# Side-chain changes in a minibinder against a Streptomyces N-acetyltransferase

Target, an N-acetyltransferase from Streptomyces: MTEIRDDRPHGRIEAYEDGRGVGHISYFVLDGDPSALVAVHTVVEPAHEGKGVASSLVREFYAMAVRDGLAVVPLCPYAAKWAERHPDEAPAAPPELVQAAKAQLASDPRTW

Starting minibinder: SLLEIAEELAKELGKVKGVKVEILNGNVYIWYYKGDSAIIYAVINIKKAKNEEELRKAFEEVRKLAQ

The two are predicted to dock like this:
């Protein structure tokens, strides 16, 4: 049973199986109107690849953002490709918001 | 120009399996894919490079990590 938990202070949404971490998305918050969650890393433990862990993480990441009134910028290519395939669950980010997210990422790349 | 050098270095780095490179607004974004994972590997700010030598050094450091 895969359980997904958000750790907003550390910018991680984590997937667990039997109490063990099997993957996560690392993200940061881009302040704005609306504020956005910016997905930077999507990581799945190799032993759990091919089981839908990454897809479940991205789906919950978007669902969480929608519940919280936040936009999503999927800079991580895995999340971006997932969003292209699921437009009904992944509202598009405006291009200017995508550019702002990339600029913020570039301003402090070492935190990633 | 430093931009032209960065474009050539990015093209070469993108030949490494699992590496994707994008240049936007003077920054080089380098992603690494493996299996179901995709991470940002590095961001190189072209404008902070003082010259061609510093830019090449930054790319070489990323290449070493990709290996």
């Amino acid at each position: 049973m895969t359980e997904i938990r958000d750790d907003r202070p550390h910018g991680r949404i984590e997937a667990y199986e039997d109490g063990r971490g099997v993957g996560h998305i690392s993200y940061f918050v881009l302040d704005g109107d609306p504020s956005a969650l910016v997905a930077v890393h999507t990581v799945v433990e190799p032993a759990h690849e091919g089981k839908g862990v990454a897809s479940s993480l991205v789906r919950e990441f978007y669902a969480m953002a929608v519940r919280d009134g936040l936009a999503v910028v999927p800079l991580c290519p895995y999340a971006a490709k997932w969003a292209e395939r699921h437009p009904d669950e992944a509202p598009a980010a405006p291009p200017e918001l995508v550019q702002a997210a990339k600029a913020q990422l570039a301003s402090d790349p070492r935190t990633w | 120009s430093l931009l032209e050098i960065a474009e050539e270095l990015a093209k070469e780095l993108g030949k490494v399996k699992g590496v994707k490179v994008e240049i936007l607004n003077g920054n080089v974004y380098i992603w690494y894919y493996k299996g179901d994972s995709a991470i940002i590997y590095a961001v190189i700010n072209i404008k902070k490079a003082k010259n061609e030598e510093e830019l090449r050094k930054a790319f070489e450091e990323v290449r070493k990590l990709a290996q």

All structures and outcomes here are predicted by computation, and none has been measured in an experiment.

(1) The starting binder serves as the template, the design to beat, and receives G35D/S37G. Its loop residue G35 grazes target E49, and S37, in the third strand, hydrogen-bonds to the backbone of target V44. The mutant underperforms in silico, with no reliable placement on the target. Losing the serine hydroxyl or putting an acid near target E49 could each be responsible.

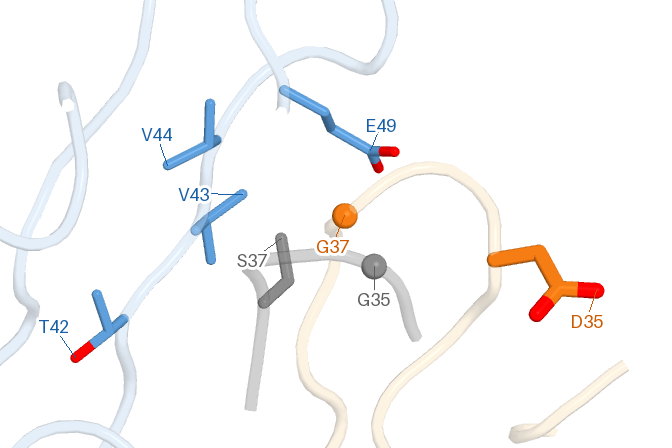
Binder changes G35D/S37G near target V44 and E49, with old side chains gray, new ones orange and target residues blue. The close-ups each come from a single predicted structure, whose polar contacts are dashed; only those that persist from model to model count as bonds in the text.

(2) Y33I/V43M alters two packing residues: binder Y33, in the second strand, rests on target P77, and binder V43, in the third, meets the target helix at L105 and A106. The pair is predicted to weaken binding. The modelled complex is too uncertain to show which change matters.

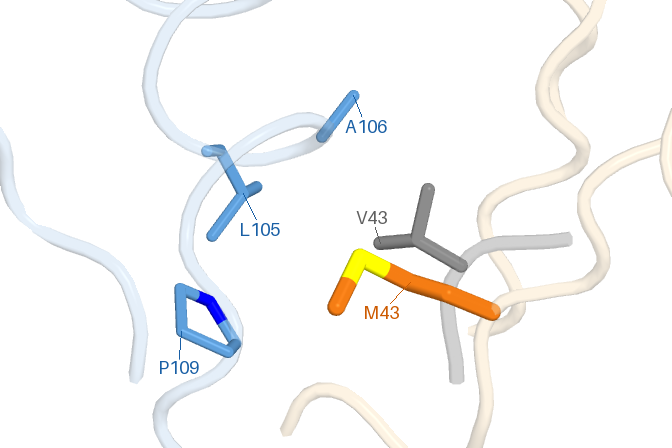
Binder change V43M beside target L105, A106 and P109.

(3) Y33S/S37D replaces the binder ring that lies on target P77 and the serine that bonds to target V44. This is computed to be unfavorable, and no dependable pose emerges. Aspartate may sit poorly so close to target E49, though its effect cannot be separated from that of Y33S.

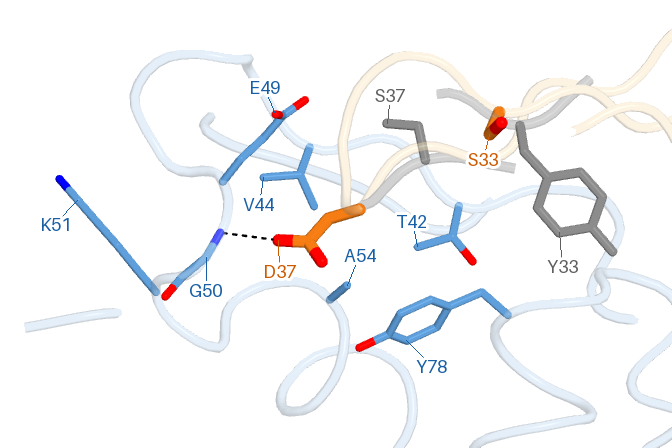
Binder changes Y33S/S37D with target V44, E49 and Y78.

(4) S37D/A38S acts where the binder's third strand meets a target strand, S37 bonding to target V44 and A38 pairing backbone to backbone with target T42. Affinity is expected to fall, and the mutant's position is unresolved. Each mutant lacking S37 has now fared worse, which suggests that serine matters, although it has not been changed alone.

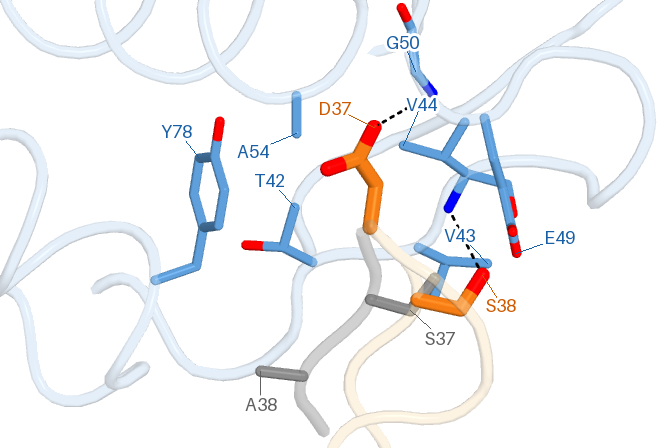
Binder changes S37D/A38S along target T42, V43 and V44.

(5) In D36E/I39G, binder D36 is a loop residue that lies against target V44 and E49 and bonds to the backbone of G50. Binder I39, in the third strand, leans on target H41. The mutant outperforms the template in silico by a wide margin and replaces it. E36 keeps the loop contacts and adds a backbone hydrogen bond to target E49, while G39 only skims the surface. Binder Y32 now hydrogen-bonds to target H41, binder I40 loses its contacts with that histidine, and binder W31 reaches target L105. Removing the branched side chain plausibly lets the sheet settle into a better fit.

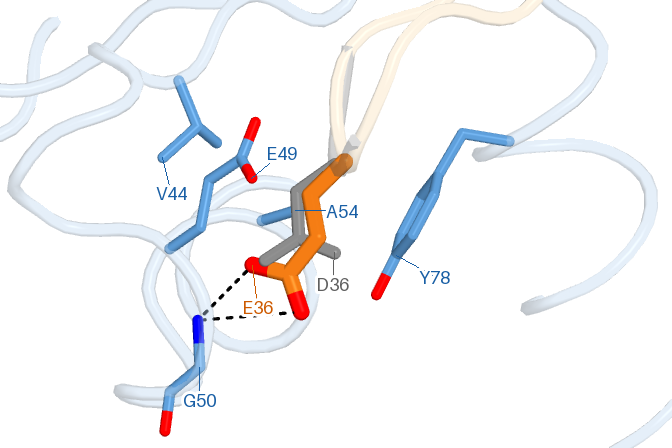
Binder change D36E beside target V44, E49 and G50.

(6) Y32T/V43M replaces the second-strand tyrosine that bonds to and rests on target H41, along with the valine touching target A106. Binding is predicted to weaken sharply, and the binder cannot be placed with confidence. Threonine is probably too short to reach the histidine, but V43M, now present in two losing mutants, may also contribute.

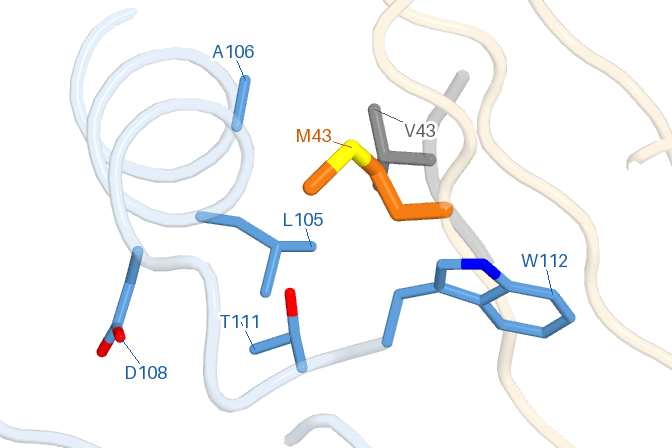
Binder change V43M among target L105, A106 and W112.

(7) L24A/K34M concerns the rim, where binder L24, in the first strand, brushes target K102 and binder K34, in the second, brushes target E49. The mutant underperforms in silico. A24 has no lasting contact, M34 still brushes E49, and binder W31 adds target C76. These small shifts explain little, though losing a positive charge near E49 may count.

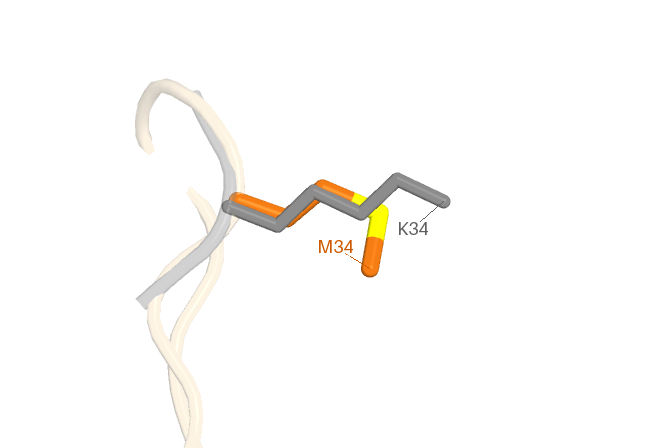
Binder change K34M, with no target residue near enough to draw.

(8) K20E/E36D reverses a first-strand charge that has no steady target partner and restores aspartate to the loop against target V44, E49 and G50. The pair is computed to be favorable and enters the template. D36 makes the same contacts as glutamate, and binder V43 gains target W112. The cause is unclear, but the longer acid appears dispensable, pointing to I39G as the likely source of the gain in mutant 5.

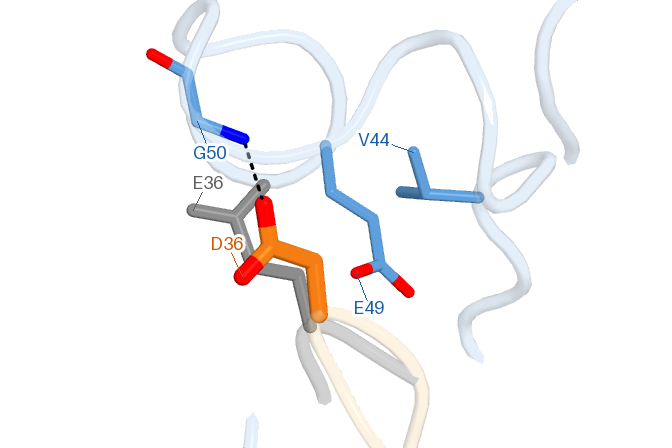
Binder change E36D next to target V44, E49 and G50.

(9) N25E/Y29R changes a loop residue that grazes target Q99 and a second-strand tyrosine that covers target K102, L105 and A106 while bonding to the K102 backbone. This is expected to reduce affinity greatly, and no trustworthy pose results. Arginine probably cannot replace the ring's packing, and it brings a positive charge toward the target lysine.

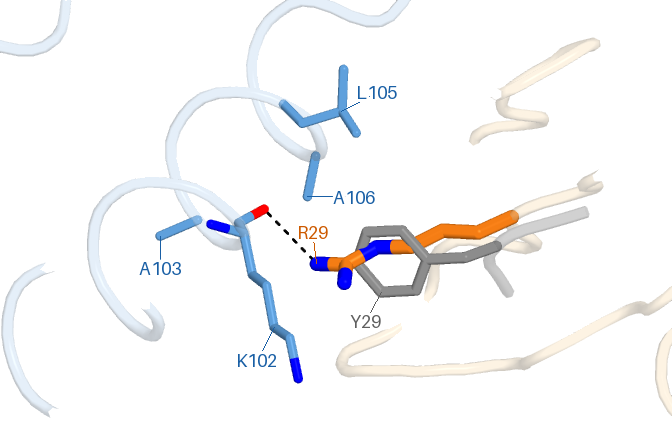
Binder change Y29R facing target K102, A103, L105 and A106.

(10) W31V/G39Y moves bulk from the second strand to the third. Binder W31 spans target L75, P77 and L105, while G39 lies lightly over target V40, H41, C76 and P77. The exchange is computed to be strongly unfavorable. V31 keeps only P77, Y39 presses on target H41 and V43, and binder I40 and A42 lose target W112. Both a poorly covered hydrophobic patch and a displaced sheet are plausible causes.

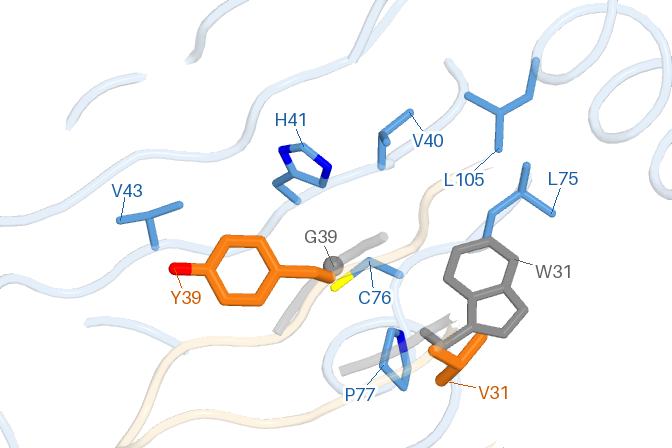
Binder changes W31V/G39Y with target H41, V43, L75, P77 and L105.

(11) Y33W/G39M enlarges that same glycine and binder Y33, which in this template touches target P77 and Y78 and bonds to the P77 backbone. In silico, the mutant underperforms badly. W33 adds target K81 but loses the hydrogen bond, and M39 meets target H41 and V43. Binder A38 leaves target P77, and binder A42 leaves target W112. Again, a side chain at binder position 39 seems to prop the sheet out of place.

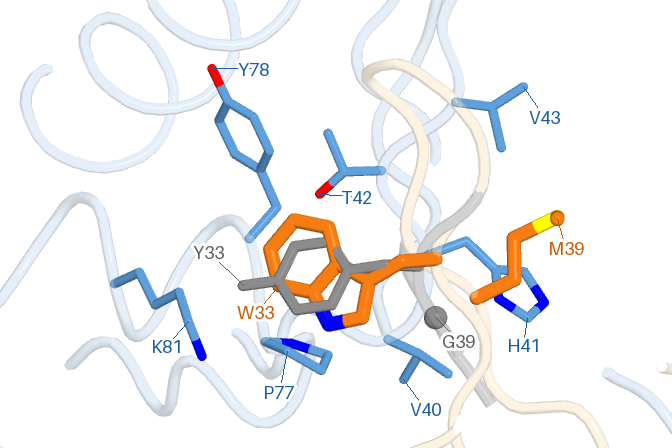
Binder changes Y33W/G39M near target H41, V43, P77, Y78 and K81.

(12) Y33D/V43F swaps the tyrosine on target P77 and Y78 for an acid, and the valine on target L105, A106 and W112 for a ring. Much weaker binding is predicted. D33 keeps P77 and forms a salt bridge with target K81, but neither F43 nor binder A42 rests on target W112. Phenylalanine may be too large here, and a new salt bridge does not ensure a gain.

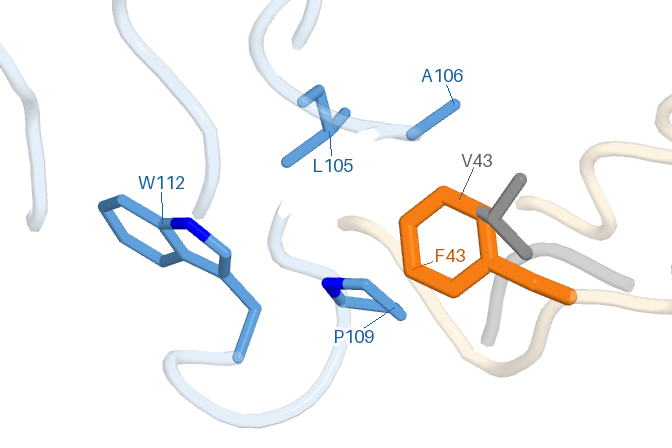
Binder change V43F beside target L105, A106, P109 and W112.

(13) E20D/Y33T shortens a binder acid with no steady target contact and again replaces the tyrosine on target P77 and Y78. The mutant is expected to enhance affinity and becomes the template. D20 remains without a partner and T33 just grazes P77, so contacts do not explain the gain. Threonine's preference for strands may help, and the ring is evidently not essential.

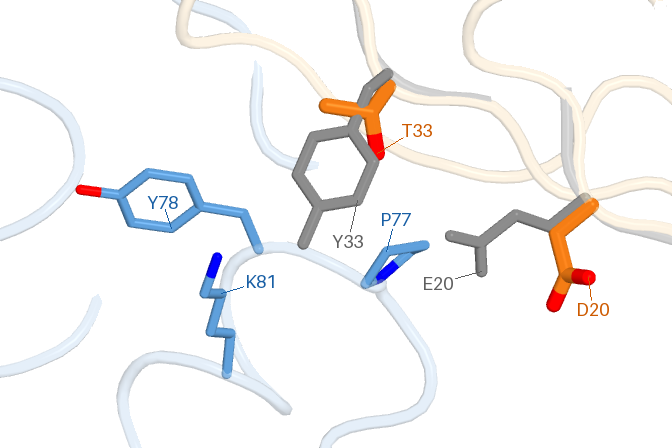
Binder changes E20D/Y33T, shown with target P77, Y78 and K81.

(14) D36E/A38Y lengthens the loop acid at target V44, E49 and G50 and enlarges binder A38, which pairs with target T42 and nestles against P77 and Y78. The result is computed to be highly unfavorable. E36 retains the loop contacts and Y38 keeps T42 and Y78, but it loses P77, and binder I40 loses target W112. Since glutamate is tolerated in mutant 5, crowding by tyrosine is the likelier cause.

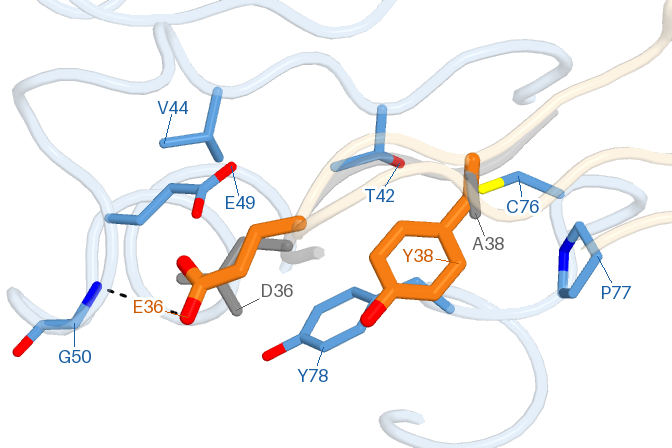
Binder changes D36E/A38Y among target T42, V44, E49, P77 and Y78.

(15) E22H/I40K replaces a first-strand glutamate that forms a salt bridge with target K102 and a third-strand isoleucine seated on target L105 and W112. A large reduction in affinity is expected, and the binding geometry is uncertain. Histidine probably gives up the charge pairing, while lysine would put a charge on a hydrophobic surface.

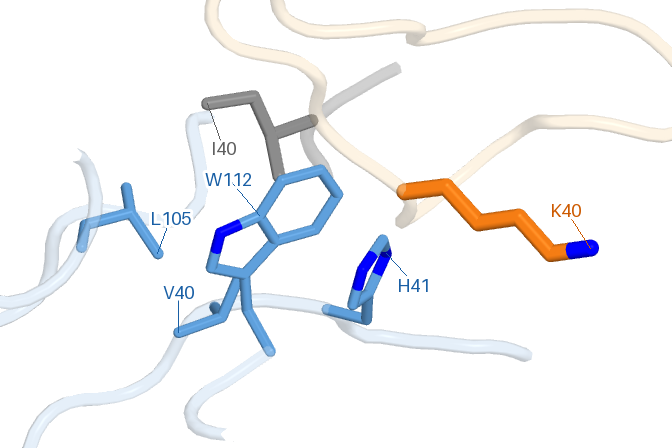
Binder change I40K, overlaid on the template's pose, with target V40, H41, L105 and W112.

(16) S37W/Y41M changes the binder serine bonded to target V44 and a third-strand tyrosine in faint contact with target W112. This is predicted to weaken binding markedly. W37 lies on target H41 and V43 without the serine's hydrogen bond, and M41 remains marginal. Binder D36 and I40 gain backbone bonds to target V44 and V40, respectively, so the bulky indole may shift the strand into a poorer overall fit.

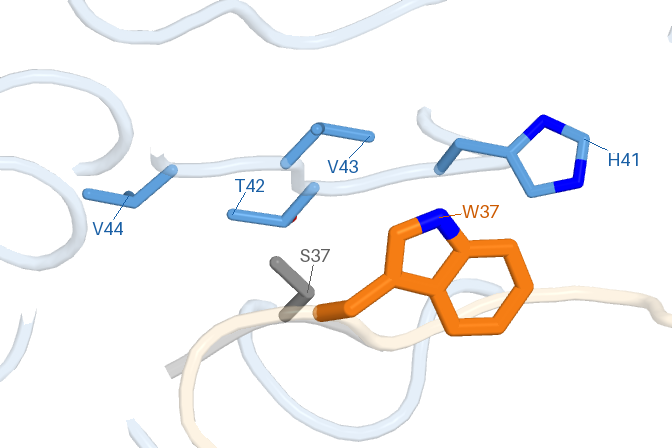
Binder change S37W along target H41, T42, V43 and V44.

(17) E22D/N27I shortens the acid paired with target K102 and replaces a second-strand asparagine resting on target A106. The mutant underperforms the template in silico. Both contacts persist, and binder I40 gains a backbone bond to target V40, so the contacts offer no clear reason.

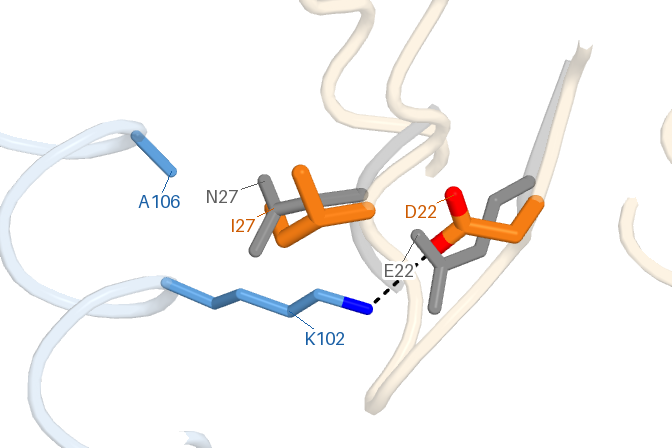
Binder changes E22D/N27I opposite target K102 and A106.

(18) W31Y/A42L puts a smaller ring over target L75, P77 and L105 and enlarges a third-strand alanine that just reaches target W112. The pair is computed to be very unfavorable. Y31 holds only P77 and L42 meets target T111, while binder Y29 loses target L105 and binder I40 loses target W112. As with valine, tyrosine probably covers too little of the patch, though leucine may also disturb the fit.

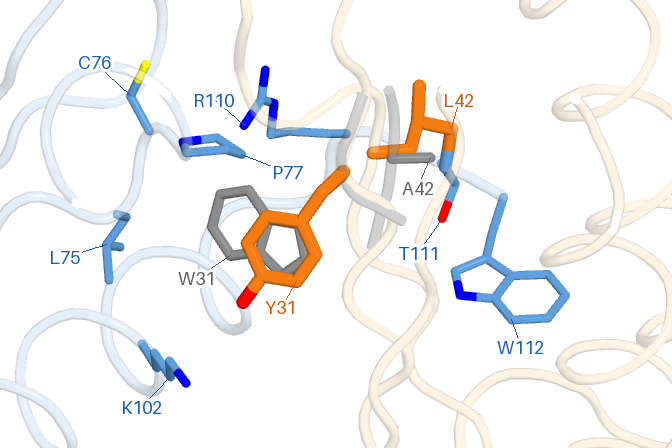
Binder changes W31Y/A42L with target L75, P77, T111 and W112.

The best design overall is mutant 13. It differs from the start by K20D/Y33T/I39G, far outperforms it in silico, and has a confidently predicted interface.

Its sequence: SLLEIAEELAKELGKVKGVDVEILNGNVYIWYTKGDSAGIYAVINIKKAKNEEELRKAFEEVRKLAQ

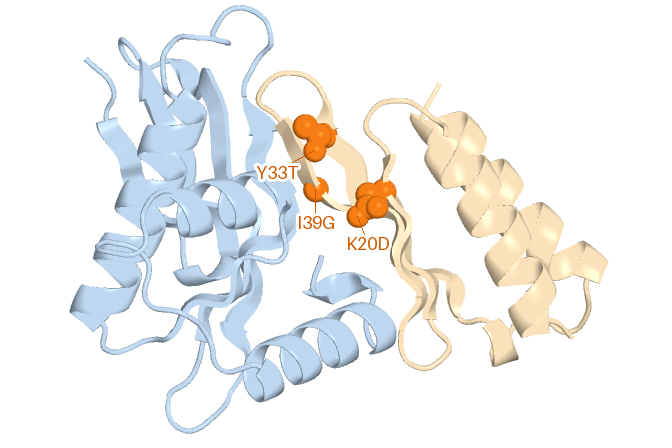
The whole final complex, with the target pale blue, the binder pale orange and the side chains that differ from the start as orange spheres.

The predictions favor a binder sheet that pairs with the target strand on one side and covers hydrophobic surface on the other. Along the strand, they favor an acid at binder position 36 against target V44, E49 and G50, serine at 37 to bond to target V44, and a small alanine at 38 to pair with target T42. Glycine at binder position 39 appears to leave room for a close fit, with binder Y32 on target H41.

The hydrophobic surface calls for the broad ring of binder W31 over target L75, P77 and L105, and the aromatic binder Y29 on the target helix. Aliphatic binder residues I40 and V43 together cover target L105, A106 and W112. At the edge, binder E22 pairs with target K102 and binder N27 rests on target A106, while threonine suffices at binder position 33.

Because the changes come in pairs, these preferences remain inferences. The predictions argue against bulk at binder positions 37 to 39, smaller residues at 31 and 32, larger ones at 43, and positive charge at 29 or 40.